Substitutions in a minibinder against a Megasphaera elsdenii PqqD family protein

The target is a PqqD family protein from Megasphaera elsdenii.

Target sequence: MNIVYKWMSSKKPIQLVIKCRKEGDFSIVYGKTLEICYLNKTSGLVLSLCNGKNSIADIRNYMLAHFEVEASELEDDLVNIIRDLQWKQMVVLEE

Starting minibinder: DSSRRFRRIRRMIRKKDHIFFSILDRKVRRSEDGDGISEEEEKKMKMMWEIWQRIMYLFNSMGFDDDDDDDIEEIKKKLKKFMELLEELQQ

The predicted pose of the binder on its target:
């Protein structure tokens, strides 16, 4: 288990975006700074689940139920995706 | 000028984020190679991660508004503590 995932898994991400729409294989996201960001399909899905009610563990379990992926690989990917979304000011993590 | 201050804080946070997670990756890899991370060391790294999450929370709560001056000062204070702990971790 990725140690950052272990620490992060109980947190509940809340999206900060004003608007999100799909454009082919990407999501176009408008943040609170009105900057446009492009997210790939996986990151867009994760962002769509960041409603303040799903823990990162809930998001993991959802994705394991709907996609063929190894749990350890998904945990690594989720850490990278959540860190990227935090950098882009698209989420905050709540308890 | 508030956007200049925001960009300066953003650059500082990005630099330390890279350093911290690079060190964390190295220590985790070393533990998998047979040394193991002590419970005490893991608690230190978790404490640093929690300080970092608080910094990120404050940073992401900042808007275009000038009301963020108190948030900027709190970020600087926490970043100073984070940097002290990071230096200890790099030995």
């Amino acid at each position: 288990m990725n140690i950052v995932y272990k620490w992060m898994s109980s947190k509940k991400p809340i999206q900060l975006v004003i608007k999100c729409r799909k454009e082919g294989d990407f999501s176009i996201v408008y943040g609170k700074t009105l900057e446009i960001c492009y997210l790939n399909k996986t990151s867009g899905l994760v962002l769509s689940l960041c409603n303040g009610k799903n823990s990162i563990a809930d998001i993991r379990n959802y994705m394991l139920a709907h996609f063929e992926v190894e749990a350890s690989e998904l945990e690594d990917d989720l850490v990278n995706i959540i860190r990227d979304l935090q950098w882009k000011q698209m989420v905050v993590l709540e308890e | 000028d508030s956007s200049r201050r925001f960009r300066r804080i953003r650059r500082m946070i990005r630099k330390k984020d890279h350093i911290f997670f690079s060190i964390l990756d190295r220590k985790v890899r070393r533990s998998e190679d047979g040394d193991g991370i002590s419970e005490e060391e893991e608690k230190k790294m978790k404490m640093m991660w929690e300080i970092w999450q608080r910094i990120m929370y404050l940073f992401n709560s900042m808007g275009f508004d000038d009301d963020d001056d108190d948030d900027i000062e709190e970020i600087k204070k926490k970043l100073k503590k984070f940097m002290e702990l990071l230096e200890e971790l790099q030995q």

The structures and binding effects described here may be plausible, but all are computed and none has been measured.

1. Changing binder Tyr57 to Arg, in helix 2, leaves computed binding about the same. The tyrosine rests against target Val92 and hydrogen-bonds to Glu94, while the arginine forms a salt bridge with Glu94. Binder Asn60 picks up Val92, so this looks like an even trade. The starting sequence remains the working design.

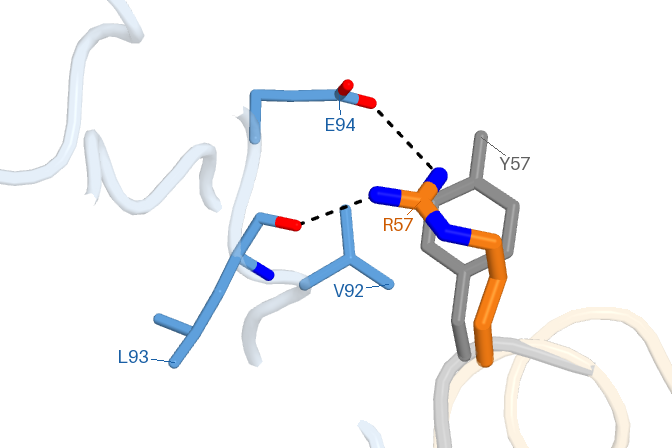
Tyr57 to Arg beside target Val92, Leu93 and Glu94, with the old side chain gray, the new one orange and the target's residues blue. Dashes in these pictures mark polar contacts in a single prediction; the text counts only contacts that most of the models share.

2. With Phe6 to Leu, Ile13 to Thr and Arg14 to Gln, all in helix 1, the design is expected to be a much weaker binder. Ile13 and Arg14 both lie against target Trp87, and their shorter, polar replacements make no lasting contact. The binder shifts, and position 6 moves from the edge of target Gln89 to Thr42 and Met63. Uncovering Trp87 is a plausible cause, though no substitution is isolated.

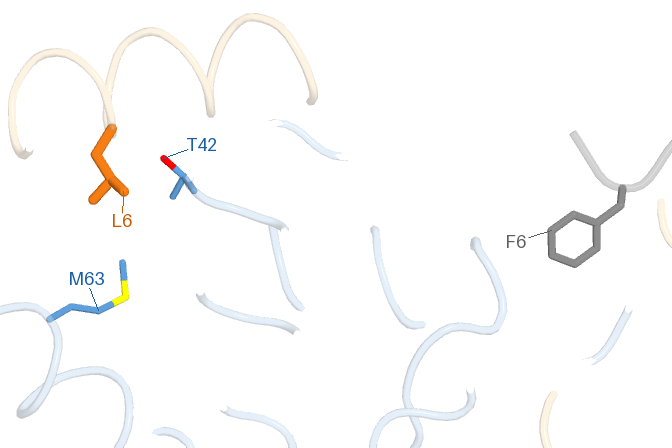
Phe6 to Leu near target Thr42 and Met63, with the old binder laid onto the new pose.

3. Asp17 to Gln and Leu24 to Tyr in helix 1, plus Ser61 to Leu in helix 2, are predicted to be tolerated. Gln17 loses the salt bridge to target Arg83, Tyr24 keeps the leucine's contacts with target Val4 and Trp7, and Leu61 reaches target Val92. Gains and losses may cancel, and the working design is unchanged.

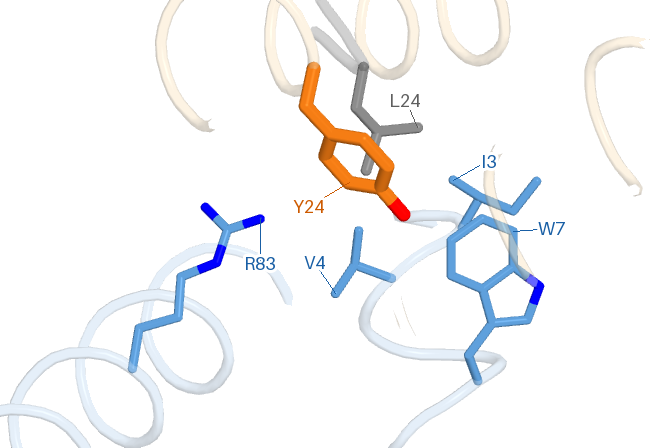
Leu24 to Tyr among target Ile3, Val4, Trp7 and Arg83.

4. Asp17 to Gln alone also leaves the modelled interaction about level, and is not kept. The glutamine still touches target Trp87 but gives up both the hydrogen bond to it and the salt bridge to Arg83. As in the previous design, binder Asp25 pairs with Arg83 instead, which probably compensates.

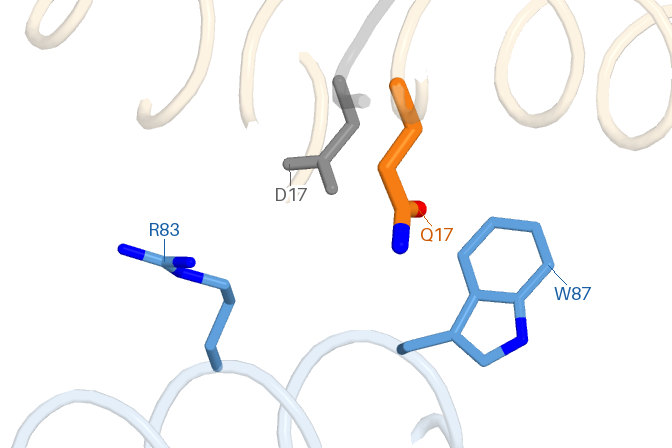
Asp17 to Gln beside target Arg83 and Trp87.

5. For Phe21 to Leu, in helix 1, computed binding goes down. The phenyl ring spans target Val4 and Arg83, whereas leucine reaches only Arg83. A hydrophobic side chain is apparently not enough here without the size and flat face of the ring.

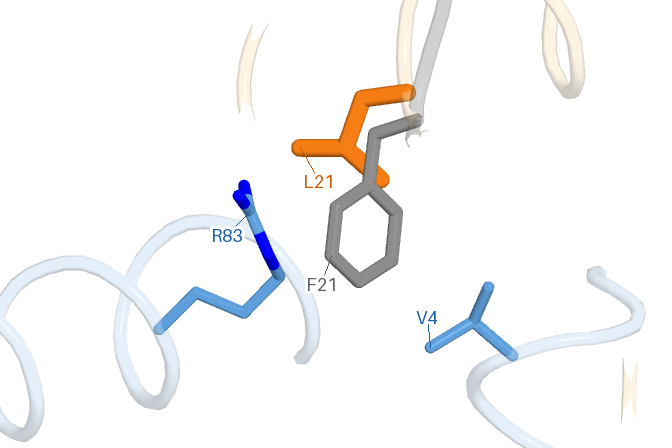
Phe21 to Leu next to target Val4 and Arg83.

6. Combining Ile13 to Gln in helix 1 with Trp49 to Asn and Tyr57 to Glu in helix 2 is predicted to be severely damaging. The model cannot place this binder reliably, so its new contacts are unknown. The changes remove hydrophobic cover from target Trp87, take a large ring away from Val4, Trp7, Met8 and Lys11, and could put an acid beside Glu94. Any of these might contribute.

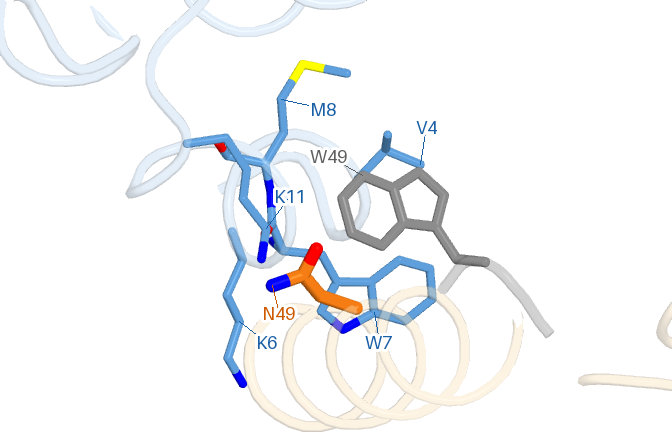
Trp49 to Asn near target Val4, Lys6, Trp7, Met8 and Lys11, with the variant laid onto the earlier design's pose.

7. With Phe21 to Ile, Asn60 to Asp in helix 2 and Phe64 to Met in the following loop, the modelled interaction gets much weaker. Ile21 misses target Val4, as leucine did, and Met64 leaves target Thr33. Asp60 keeps a backbone hydrogen bond to target Lys32 but loses those to the backbone of Gln86 and Val91. That fits the chemistry, since an asparagine amide can donate to backbone carbonyls and a carboxylate cannot, but the substitutions share the blame.

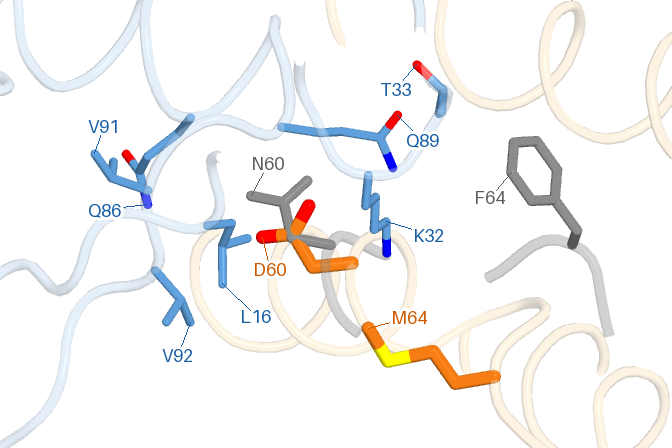
Asn60 to Asp and Phe64 to Met among target Leu16, Lys32, Thr33, Gln86, Gln89, Val91 and Val92.

8. Ser61 to Tyr makes little difference to computed binding. The serine only grazes target Lys32, while the ring reaches Leu16 and Val92. Binder Phe64 loses target Thr33 at the same time, perhaps offsetting the gain, and Ser61 stays.

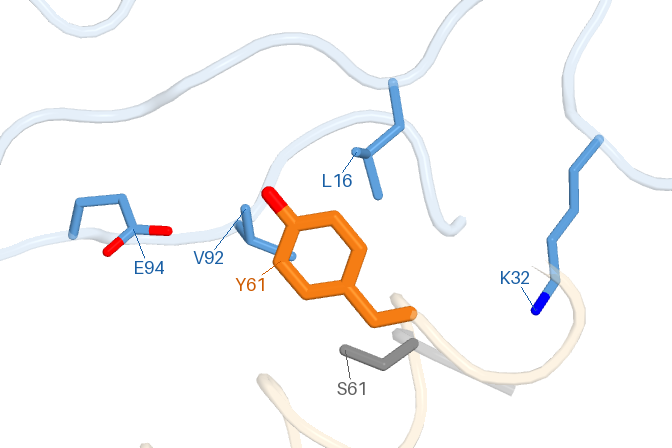
Ser61 to Tyr near target Leu16, Lys32, Val92 and Glu94.

9. Phe64 to Leu is predicted to be tolerated, but is not carried forward. Contact with target Thr33 gives way to a glancing touch on Lys32, suggesting that the aromatic ring in this loop contributes little.

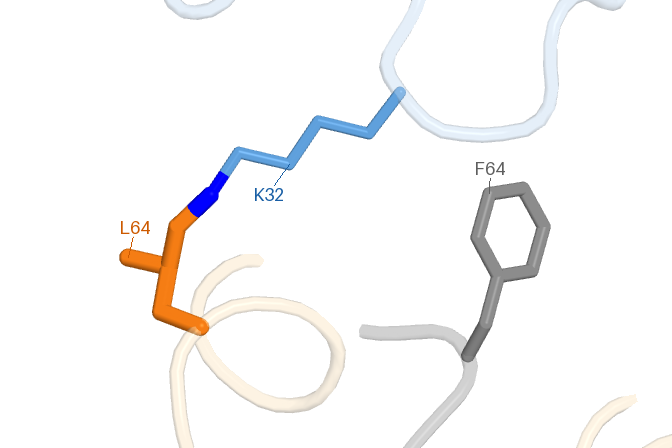
Phe64 to Leu near target Lys32, with the old binder laid onto the new pose.

10. Lys46 to Val, in helix 2, is expected to give a weaker binder. Both residues touch target Trp7, although neighbouring binder Trp49 loses target Val4. Lysine's long chain may lie along the indole better than a short, branched valine, which is also a poorer helix former.

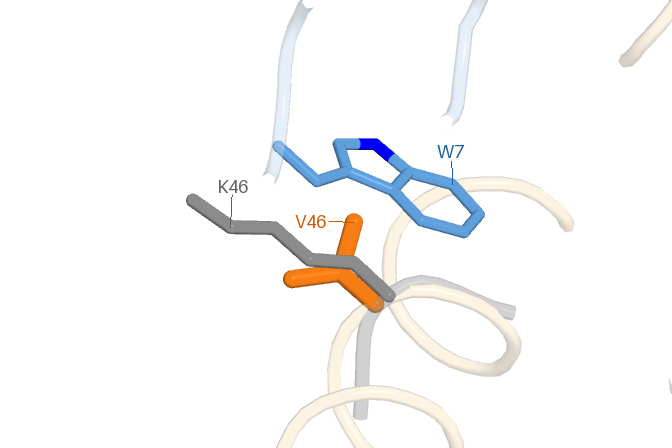
Lys46 to Val against target Trp7.

11. When Leu24 is changed to Ile, computed binding goes up. Both isomers contact target Val4 and Trp7, and binder Trp49 again loses Val4, so the contacts do not explain the gain. The different branching may simply fit better. This becomes the working design.

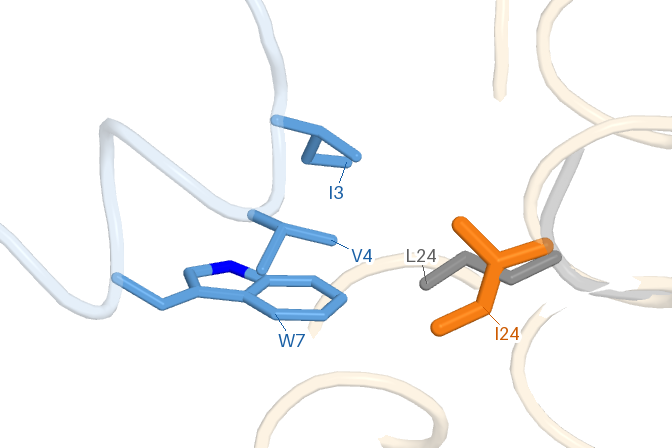
Leu24 to Ile beside target Ile3, Val4 and Trp7.

12. Arg10 to Lys in helix 1, together with Trp49 to Tyr and Tyr57 to Arg, is predicted to be advantageous. Lys10 stays on target Trp87, and the smaller Tyr49 keeps Trp7 while releasing Met8 and Lys11. Binder Glu50 now forms a salt bridge with that lysine, despite sitting near target Glu95, and binder Phe59 gains Trp87. Arg57 pairs with target Glu94 and hydrogen-bonds to the Leu93 backbone. It was neutral alone in design 1, so the credit belongs to the set, and all three join Ile24 in the working design.

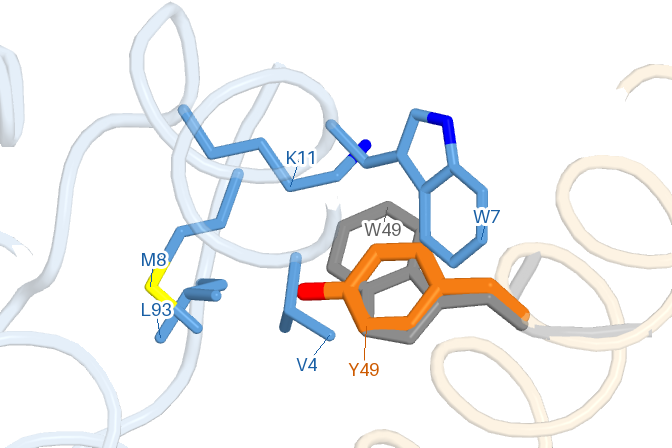
Trp49 to Tyr among target Val4, Trp7, Met8, Lys11 and Leu93.

13. With Phe64 to Pro, the modelled interaction gets stronger. The phenylalanine, by now against target Lys32, is replaced by a proline touching Thr33. Elsewhere, binder Phe6 settles on target Gln89, Lys10 gains a backbone hydrogen bond with Trp87, and Asn60 takes over Val92 from Arg57. Since leucine was neutral here, proline may help by stiffening the loop. Pro64 is carried forward.

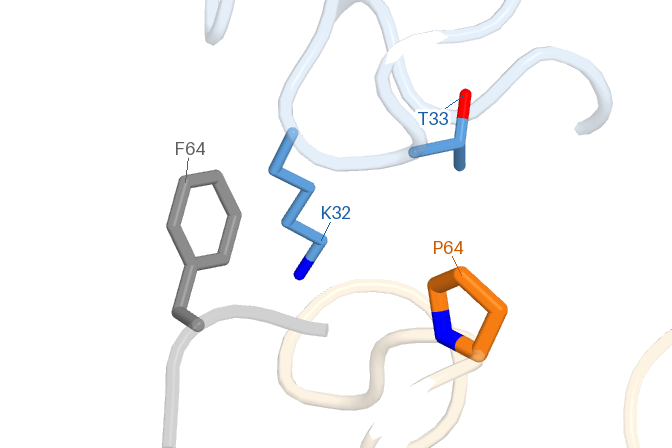
Phe64 to Pro near target Lys32 and Thr33, with the old binder laid onto the new pose.

14. Phe59 to Glu, in helix 2, sends computed binding sharply down. The phenylalanine lies against target Trp87 and Gln89 and makes a backbone hydrogen bond with Gln89, which the glutamate merely brushes. Binder Phe6 and Lys10 lose their contacts too, suggesting that the ring supports a whole cluster where a charge fits poorly.

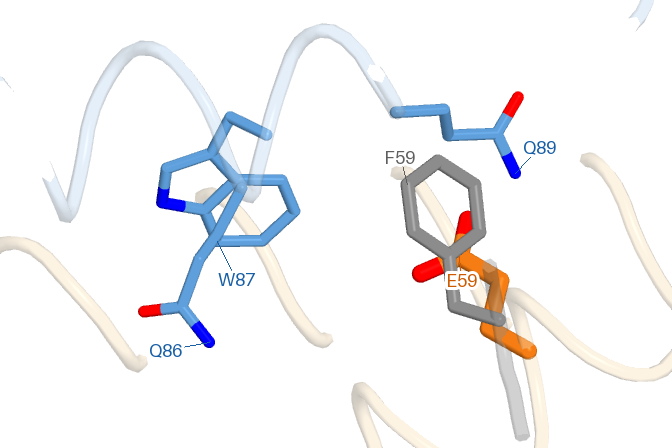
Phe59 to Glu near target Gln86, Trp87 and Gln89.

15. The design carrying Lys10 to Phe, Tyr49 to Phe and Arg57 to His is expected to be a weaker binder. Phe49 adds target Val4 and Met8 to its Trp7 contact, but Phe10 lacks the backbone hydrogen bond with Trp87. His57 still hydrogen-bonds to target Glu94, without the salt bridge or the bond to Leu93. The extra hydrophobic contact seems not to repay the polar losses, though individual effects are unresolved.

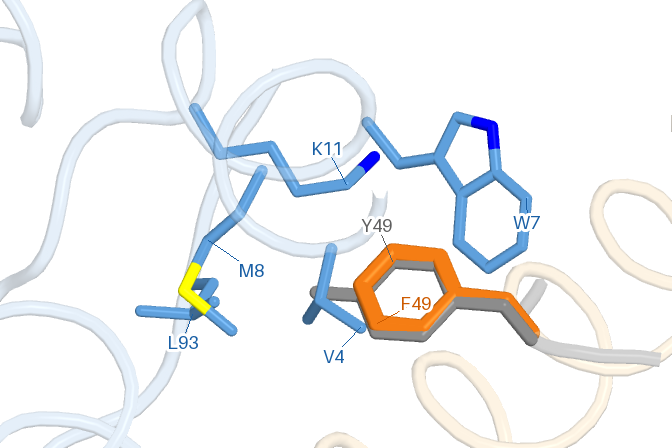
Tyr49 to Phe among target Val4, Trp7, Met8, Lys11 and Leu93.

16. For Val28 to Ile, in helix 1, the modelled interaction gets weaker. The longer side chain turns a marginal touch on target Ile3 into a full contact, yet binder Phe6 loses target Gln89 and Lys10 loses its hydrogen bond. Added bulk at one end of the helix may unseat the other.

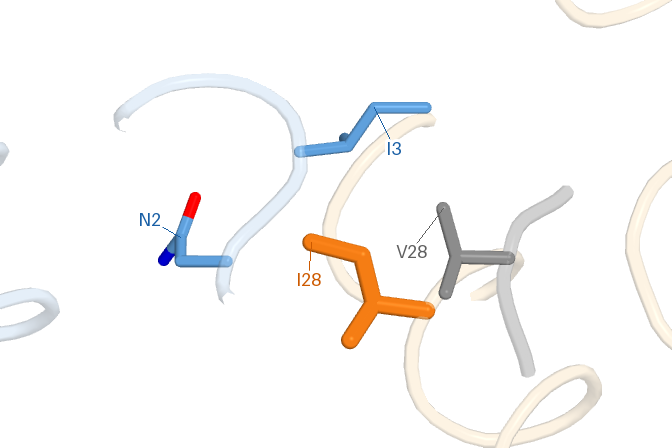
Val28 to Ile beside target Asn2 and Ile3.

17. Arg7 to Lys, in helix 1, leaves computed binding essentially unchanged. The arginine has no consistent partner and the lysine only skims target Glu35, as might be expected at the fringe of an interface. The working design keeps Arg7.

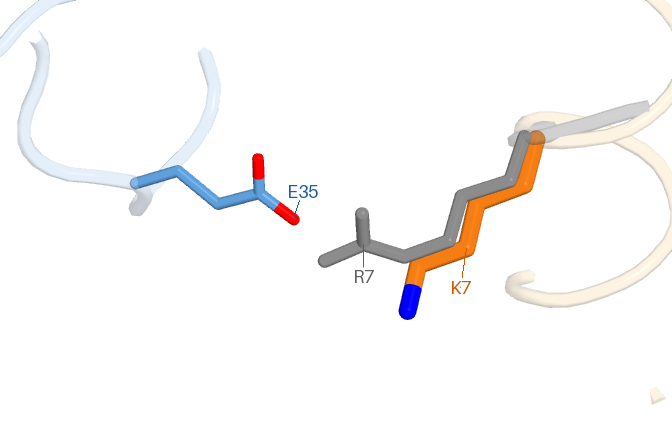
Arg7 to Lys near target Glu35.

18. Arg14 to Met is predicted to be damaging. Methionine still touches target Trp87, and binder Asp17 and Met56 join it there, but Lys10 loses its hydrogen bond. Arginine's flat, charged end may suit the indole better, a cation-pi effect that methionine cannot supply.

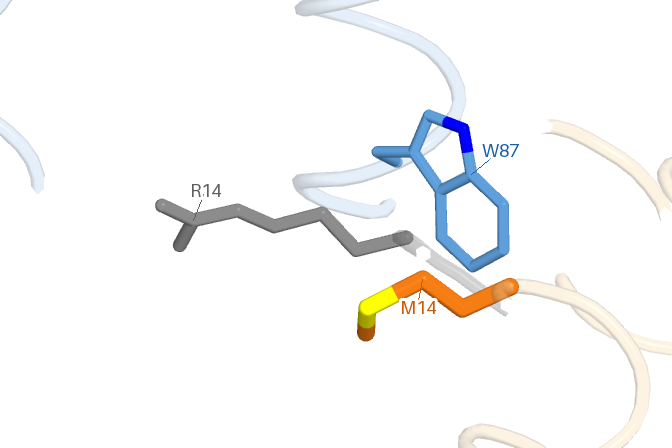
Arg14 to Met against target Trp87.

19. With Phe21 to Asp, the design is expected to be a far weaker binder. Aspartate gains a salt bridge to target Arg83 but abandons Val4, and the salt bridges from binder Glu42 and Glu50 to target Lys6 and Lys11 disappear. As with leucine and isoleucine, the likely problem is losing a ring that spans both Val4 and Arg83.

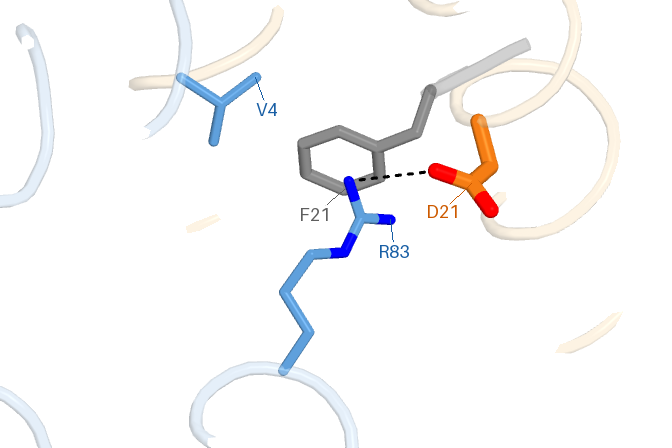
Phe21 to Asp next to target Val4 and Arg83.

The best overall is design 13, which carries Arg10 to Lys, Leu24 to Ile, Trp49 to Tyr, Tyr57 to Arg and Phe64 to Pro. It is expected to be a much stronger binder than the start, and its interface is modelled with confidence.

Final sequence: DSSRRFRRIKRMIRKKDHIFFSIIDRKVRRSEDGDGISEEEEKKMKMMYEIWQRIMRLFNSMGPDDDDDDDIEEIKKKLKKFMELLEELQQ

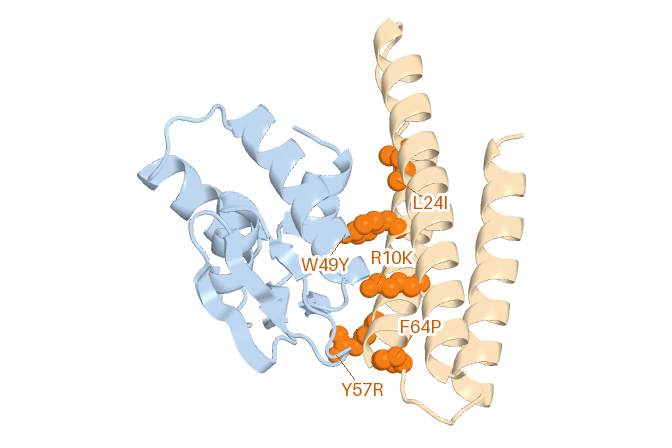
The final complex, with the target pale blue, the binder pale orange and the side chains that differ from the start as orange spheres.

The predictions favor a binder that covers both of the target's interface tryptophans. Around Trp7 and nearby Val4, that means an aromatic ring at binder position 21 reaching across to Arg83, a branched hydrophobe such as Ile24, a long side chain such as Lys46, and probably a ring at 49. Around target Trp87, they favor Phe59 and Arg14, supported by Lys10 and Ile13.

The favored polar arrangement has binder Asn60 bonding to the target backbone, Arg57 facing Glu94, and Glu42 and Glu50 facing Lys6 and Lys11, although none of these is shown to help alone. Proline suits the loop at 64, while binder positions 7, 17 and 61 accept the changes tried. Avoid acids in place of Phe21 or Phe59, smaller side chains at 21 or 46, and extra bulk at 28, because a new local contact can come at the cost of others across the interface.